Interviewer: What is the target?

Designer: Acyl carrier protein from the Bacillus cereus group. The site is mostly helical, a hydrophobic patch surrounded by acidic side chains.

Interviewer: Here is the target sequence: MKHMDVKVIVYSLLKETFSIDPNYVFEEDRLKDLGIDSLEIIELIIELEKIIGRPIDDKELVFLNTVGDIIKFIATECVKS

And the starting binder: NLTYAEAQQLLFRMYYIIKEESEEVARERGYTGDEEVKAVVREVAEKYRPEVKFIDFLKEEAEREEAAAAQ

Folding the sequences together gives this model.
């Protein structure tokens, strides 16, 4: 799956789940700076697990800090299949 | 005082607690649809919002202290 296709999926998820306006979201933005708290980030991670079809372990969670990190992570996971 | 890493580990514990409890609640209610399960996750997560907010505060405090010590 290409980076742009994954970006569309992630931005749609942020909009639909957390009402975040995708026009003001950039890949370098940290998740904690989007106006969502750590609880909402937990909810996001649970949704990401459904997309990739497996649990995300804590060693992987450490590296999921920006919107771009999420996009890269999903794109990498989809290639492995 | 907690370190940033210790506070982050507490958040990982909250993630596992919410996930496991949400799966159990969904199972108990017979919910299998994506929207039903998503609603259960939100319901369970909201129960733990005060704890997560407190841990998040501690993590940010530790981050500021560690950044200051590095200067």
């Amino acid at each position: 799956m290409k980076h742009m296709d994954v970006k569309v999926i992630v931005y749609s998820l942020l909009k639909e789940t957390f009402s975040i306006d995708p026009n003001y979201v950039f890949e370098e933005d940290r998740l904690k700076d989007l106006g969502i708290d750590s609880l909402e980030i937990i909810e996001l991670i649970i949704e990401l697990e459904k997309i990739i079809g497996r649990p995300i372990d804590d060693k992987e969670l450490v590296f999921l800090n920006t919107v771009g990190d999420i996009i890269k992570f999903i794109a990498t996971e989809c290639v492995k299949s | 005082n907690l370190t940033y890493a210790e506070a982050q580990q507490l958040l990982f514990r909250m993630y596992y607690i919410i996930k496991e409890e949400s799966e159990e609640v969904a199972r108990e209610r017979g919910y299998t649809g994506d929207e039903e399960v998503k609603a259960v996750v939100r319901e369970v997560a909201e129960k733990y919002r005060p704890e997560v907010k407190f841990i998040d505060f501690l993590k940010e405090e530790a981050e500021r202290e560690e950044a200051a010590a590095a200067q």

How do they meet?

Designer: Two binder helices cover the target's L39, I42, I45, I46, L61 and V62, with polar contacts around the edges. All the structures and binding outcomes here are computed, not measured. Each round changes the binder and is compared with the reference, the best design so far.

Interviewer: Verdict on D56Y/K59S?

Designer: Predicted detrimental. On the second helix, D56 hydrogen-bonds to target S38, while tyrosine only rests against S38 and K32. Position 59 contributes little either way, so the lost bond may be the cost.

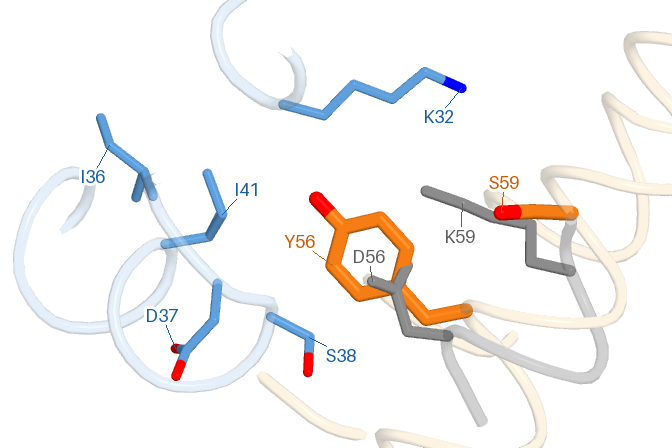
D56Y/K59S near target K32 and S38, with old side chains gray, new ones orange and target residues blue. These views use one predicted model apiece and draw its polar contacts as dashes; some don't hold up in repeat predictions, and the text doesn't count them.

Interviewer: What's the likely effect of Y15F/K19V?

Designer: Likely a large loss in binding. Both first-helix residues engage target E49, Y15 by a hydrogen bond and K19 by a salt bridge. Their nonpolar replacements can make neither, and phenylalanine keeps only target I42 and I45.

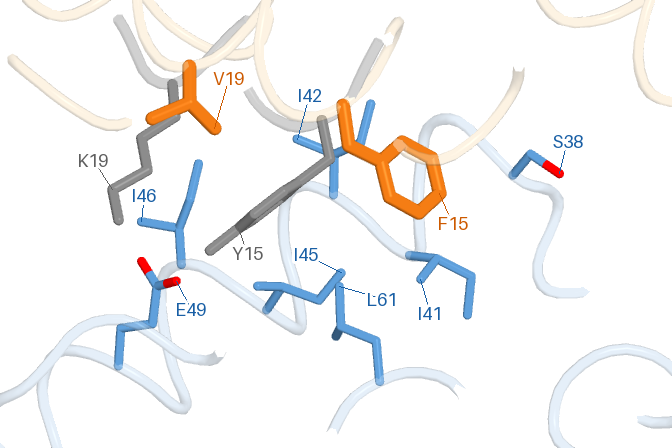
Y15F/K19V with target I42, I45, I46 and E49.

Interviewer: Estimate whether Y15A/Y16R improves, impairs or maintains binding.

Designer: Likely improves, and it becomes the reference. Alanine retains only target I42 from the tyrosine's broad footprint, but binder V52 now reaches I42 too. Arginine replaces a hydrogen bond to target D58's backbone with a salt bridge to D58. Better seating or better charge pairing could be responsible.

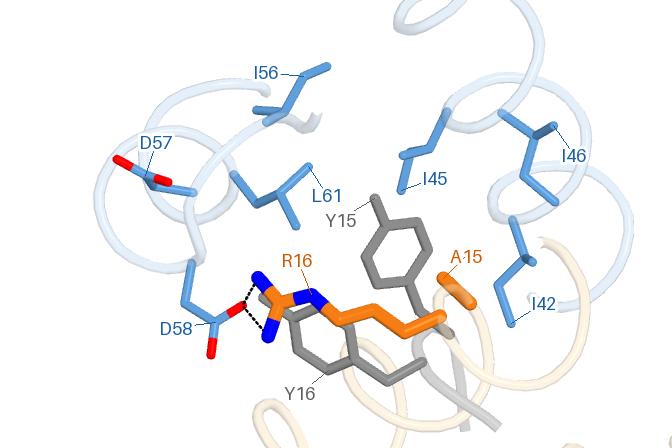
Y15A/Y16R with target I42 and D58.

Interviewer: Is A15Y/R16F harmful or helpful?

Designer: Harmful, the prediction suggests. Tyrosine recovers its hydrophobic contacts and its bond to target E49, but phenylalanine cannot pair with target D58, and binder V52 leaves target I42. A broader footprint need not be better.

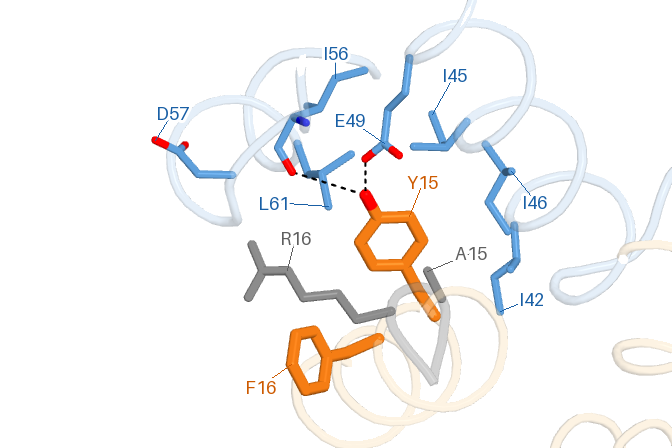
A15Y/R16F with target I42, I45, E49 and L61.

Interviewer: Any binding penalty from V52I/D56E?

Designer: Yes, a large predicted penalty. Isoleucine touches the same target residues as valine: S38, L39 and I42. Glutamate meets S38 without the hydrogen bond, and binder R49 loses target D37 and L39. The added bulk may displace the second helix.

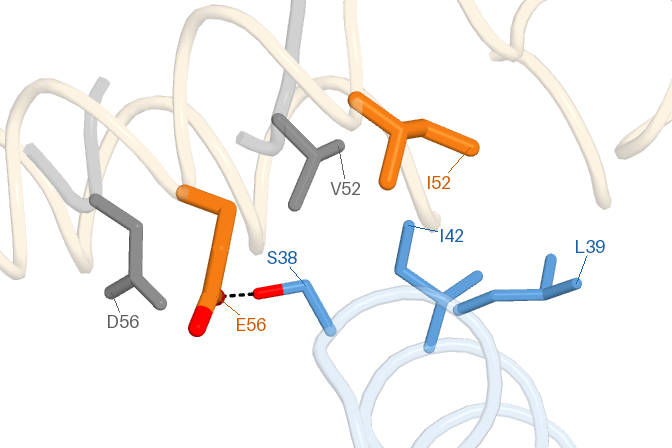
V52I/D56E with target S38, L39 and I42.

Interviewer: Verdict on A15L/V37T?

Designer: Detrimental, as modelled. Leucine spreads from target I42 onto S38, L39 and I41, while binder V52 loses S38 and I42, and binder V41 loses target I46. Position 37 stays marginal, so leucine may be crowding out its neighbors.

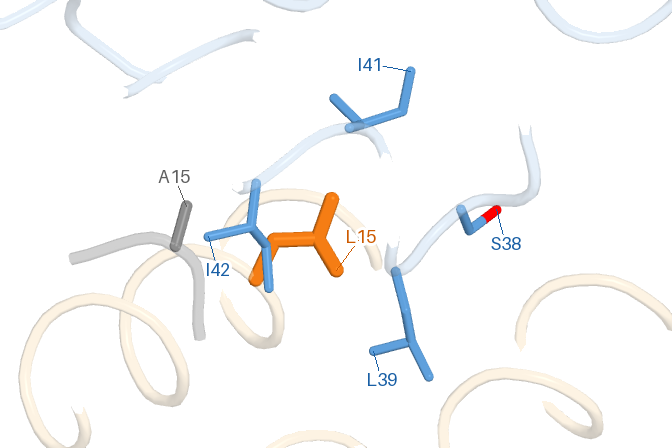
A15L with target S38, L39, I41 and I42.

Interviewer: What's the likely effect of I18V/K19Y?

Designer: Likely a large loss. Valine still reaches target I42 and I46, but tyrosine forfeits the salt bridge to target E49. Binder F12 also slips off target D58 and V62, suggesting that the first helix shifts.

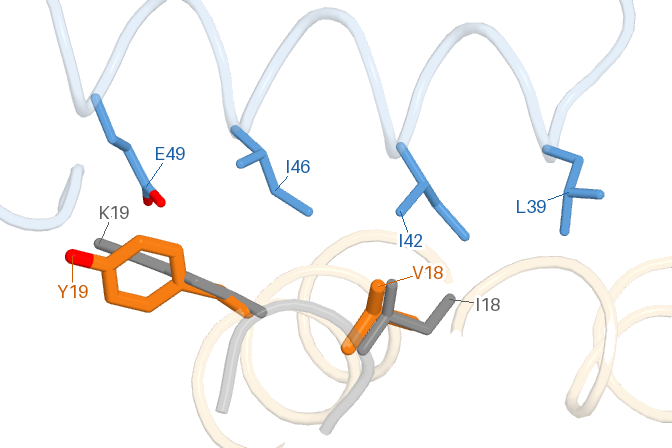
I18V/K19Y with target I42, I46 and E49.

Interviewer: Does K38T/R42Y improve, impair or maintain binding?

Designer: Likely impairs. Threonine gains hydrogen bonds to target E47 and K50. However, R42 bonds to target T17's backbone and forms a salt bridge with target E43, and tyrosine merely leans on both. Binder R16 also loses target D58. Shedding positive charge probably suits this acidic surface poorly.

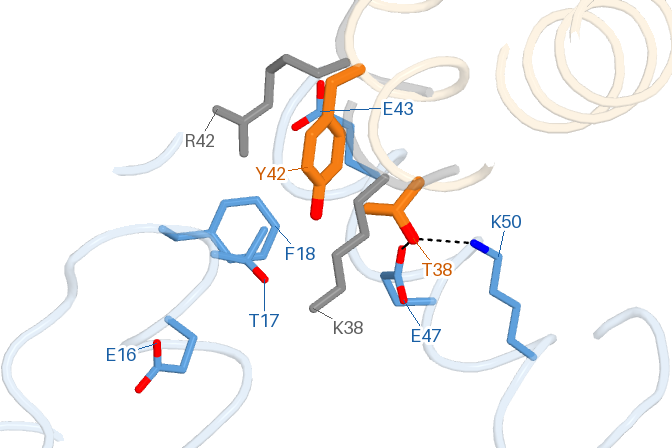
K38T/R42Y with target T17, E43, E47 and K50.

Interviewer: Is M14V/K19Y harmful or helpful?

Designer: Neither, by prediction, so the reference stays. Position 14 gives up only a faint contact with target I42. Tyrosine again loses the salt bridge, but lies against target I46, E49 and P55, while binder E23 pairs with target K50. That bridge seems replaceable, which casts suspicion on I18V in the earlier pairing.

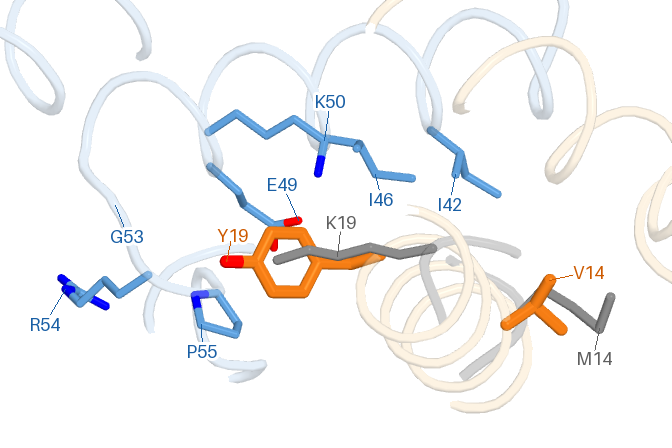
M14V/K19Y with target I46, E49 and P55.

Interviewer: Any binding penalty from R16S/R42E?

Designer: Yes, a penalty is expected. The salt bridges to target D58 and E43 both disappear, as does position 42's bond to target T17. Serine is short and uncharged, and glutamate brings negative charge toward E43.

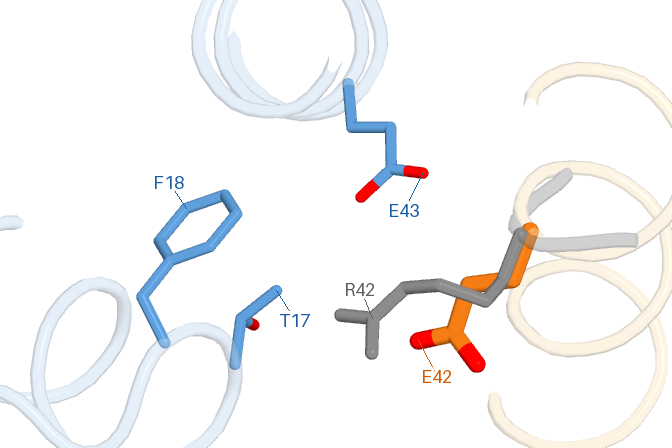
R42E with target T17, F18 and E43.

Interviewer: Verdict on D56E/K59M?

Designer: Predicted beneficial, and this is the new reference. The longer glutamate hydrogen-bonds to both the side chain and backbone of target S38. Binder L11 gains target I42, and binder K38 regains a bond to target T17. Position 59 stays off the interface, so glutamate's reach is a plausible explanation, though it fares badly alongside V52I and methionine may contribute.

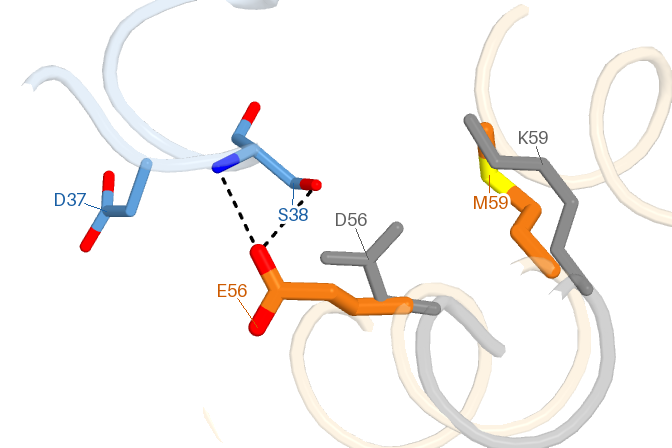
D56E/K59M with target D37 and S38.

Interviewer: What's the likely effect of L11Q/R42H?

Designer: Likely a large drop in binding. Glutamine loses target S38 and puts a polar group against target I42. Histidine hydrogen-bonds to target E43, but arginine's salt bridge and its bond to target T17 are gone. Binder E56 also loses its backbone bond.

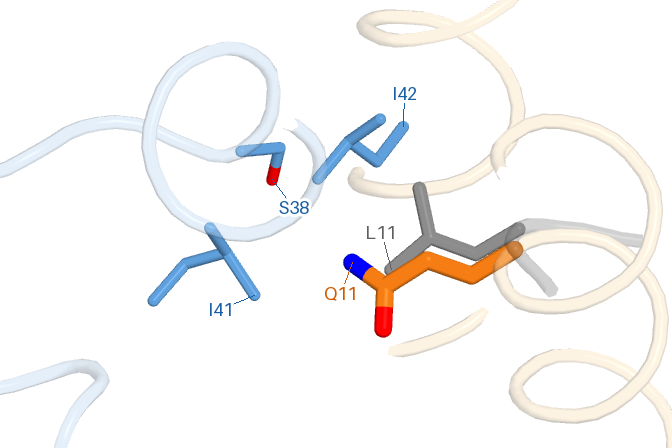
L11Q with target S38, I41 and I42.

Interviewer: Estimate the effect of Q9H/F12R.

Designer: It likely impairs binding severely. Histidine adds a hydrogen bond to target D58. But F12 sits against target I45, L61 and V62, and arginine abandons them for target I56, D57 and D58. Uncovering that hydrophobic surface probably outweighs the new polar contacts.

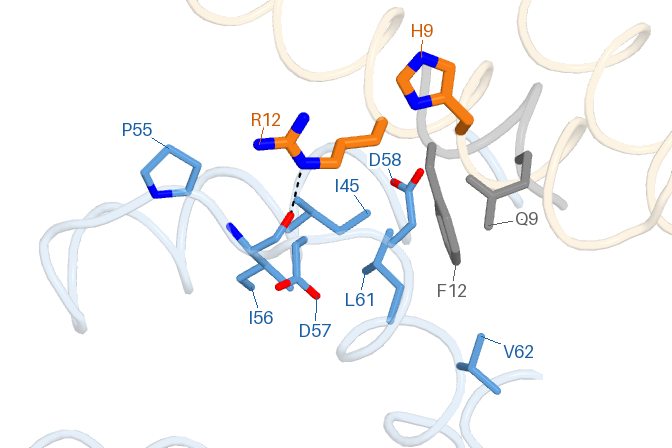
Q9H/F12R with target I45, I56, D58, L61 and V62.

Interviewer: Is T3S/E66D harmful or helpful?

Designer: Neither, according to the prediction. These conservative substitutions, in the opening loop and late in the second helix, have no lasting contact with the target before or after.

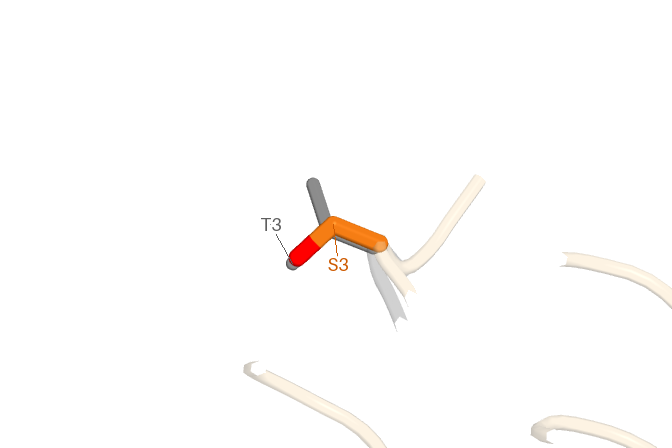
T3S, with no target residue close enough to draw.

Interviewer: Any binding penalty from V25I/V52I?

Designer: Yes, a predicted one. Position 25 is away from the interface. I52 keeps valine's partners, yet binder R49 again loses its salt bridge to target D37. That recurrence suggests the extra carbon disturbs the fit.

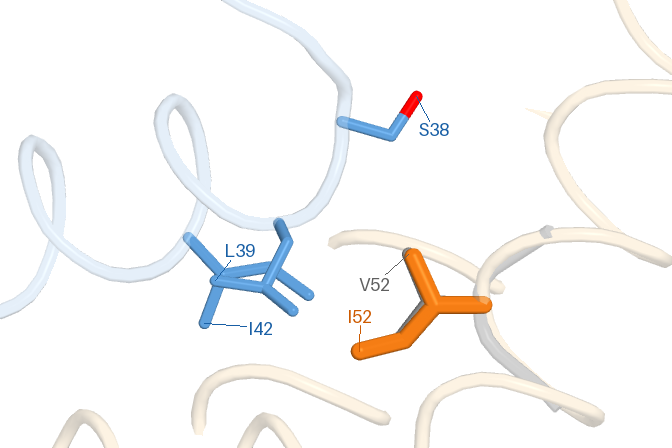
V52I with target S38, L39 and I42.

Interviewer: Verdict on V37S/A45L?

Designer: Predicted neutral. Position 37 still just grazes target K50. Leucine extends from target L39 to I42 and E43, but binder K38 and R42 lose their bonds to target T17, and binder R49 loses target D37. The gains and losses may cancel.

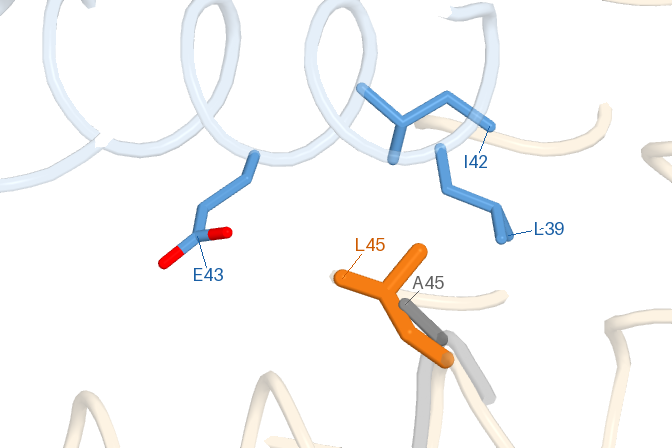
A45L with target L39, I42 and E43.

Interviewer: Which design is best overall?

Designer: The one carrying Y15A/Y16R/D56E/K59M, predicted to bind far better than the start, with a confidently modelled interface: NLTYAEAQQLLFRMARIIKEESEEVARERGYTGDEEVKAVVREVAEKYRPEVKFIEFLMEEAEREEAAAAQ

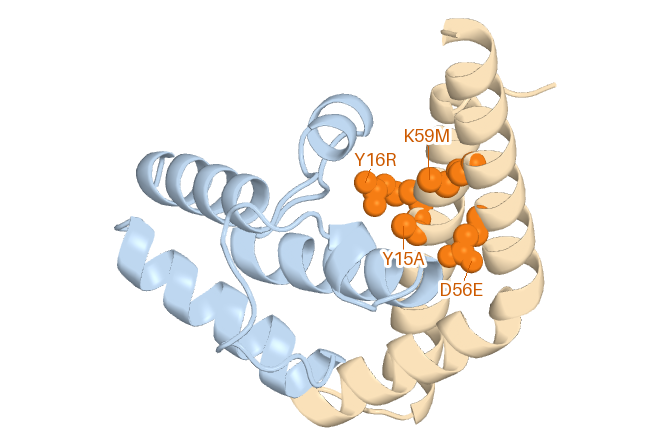
The final complex, with the target pale blue, the binder pale orange and side chains that differ from the start as orange spheres.

Interviewer: What does this target want from a binder?

Designer: The predictions favor a well-fitted hydrophobic center: binder L11, I18 and V52 around target I42, I18 and V41 on target I46, and F12 against target I45, L61 and V62. Alanine at 15 and valine at 52 do better than the larger residues tried.

Around that center, they favor arginines at 42 and 49, pairing with target E43 and D37, and a glutamate at 56 bonding to target S38. Arginine at 16 also appears favorable, although its bridge to target D58 does not persist in the final model. Binder K19 pairs with target E49, but tyrosine can be tolerated there.

They argue against polar replacements at 11 and 12, stripping away the arginines, and adding bulk that displaces neighbors. Since the substitutions come in pairs, each single-position preference remains an inference.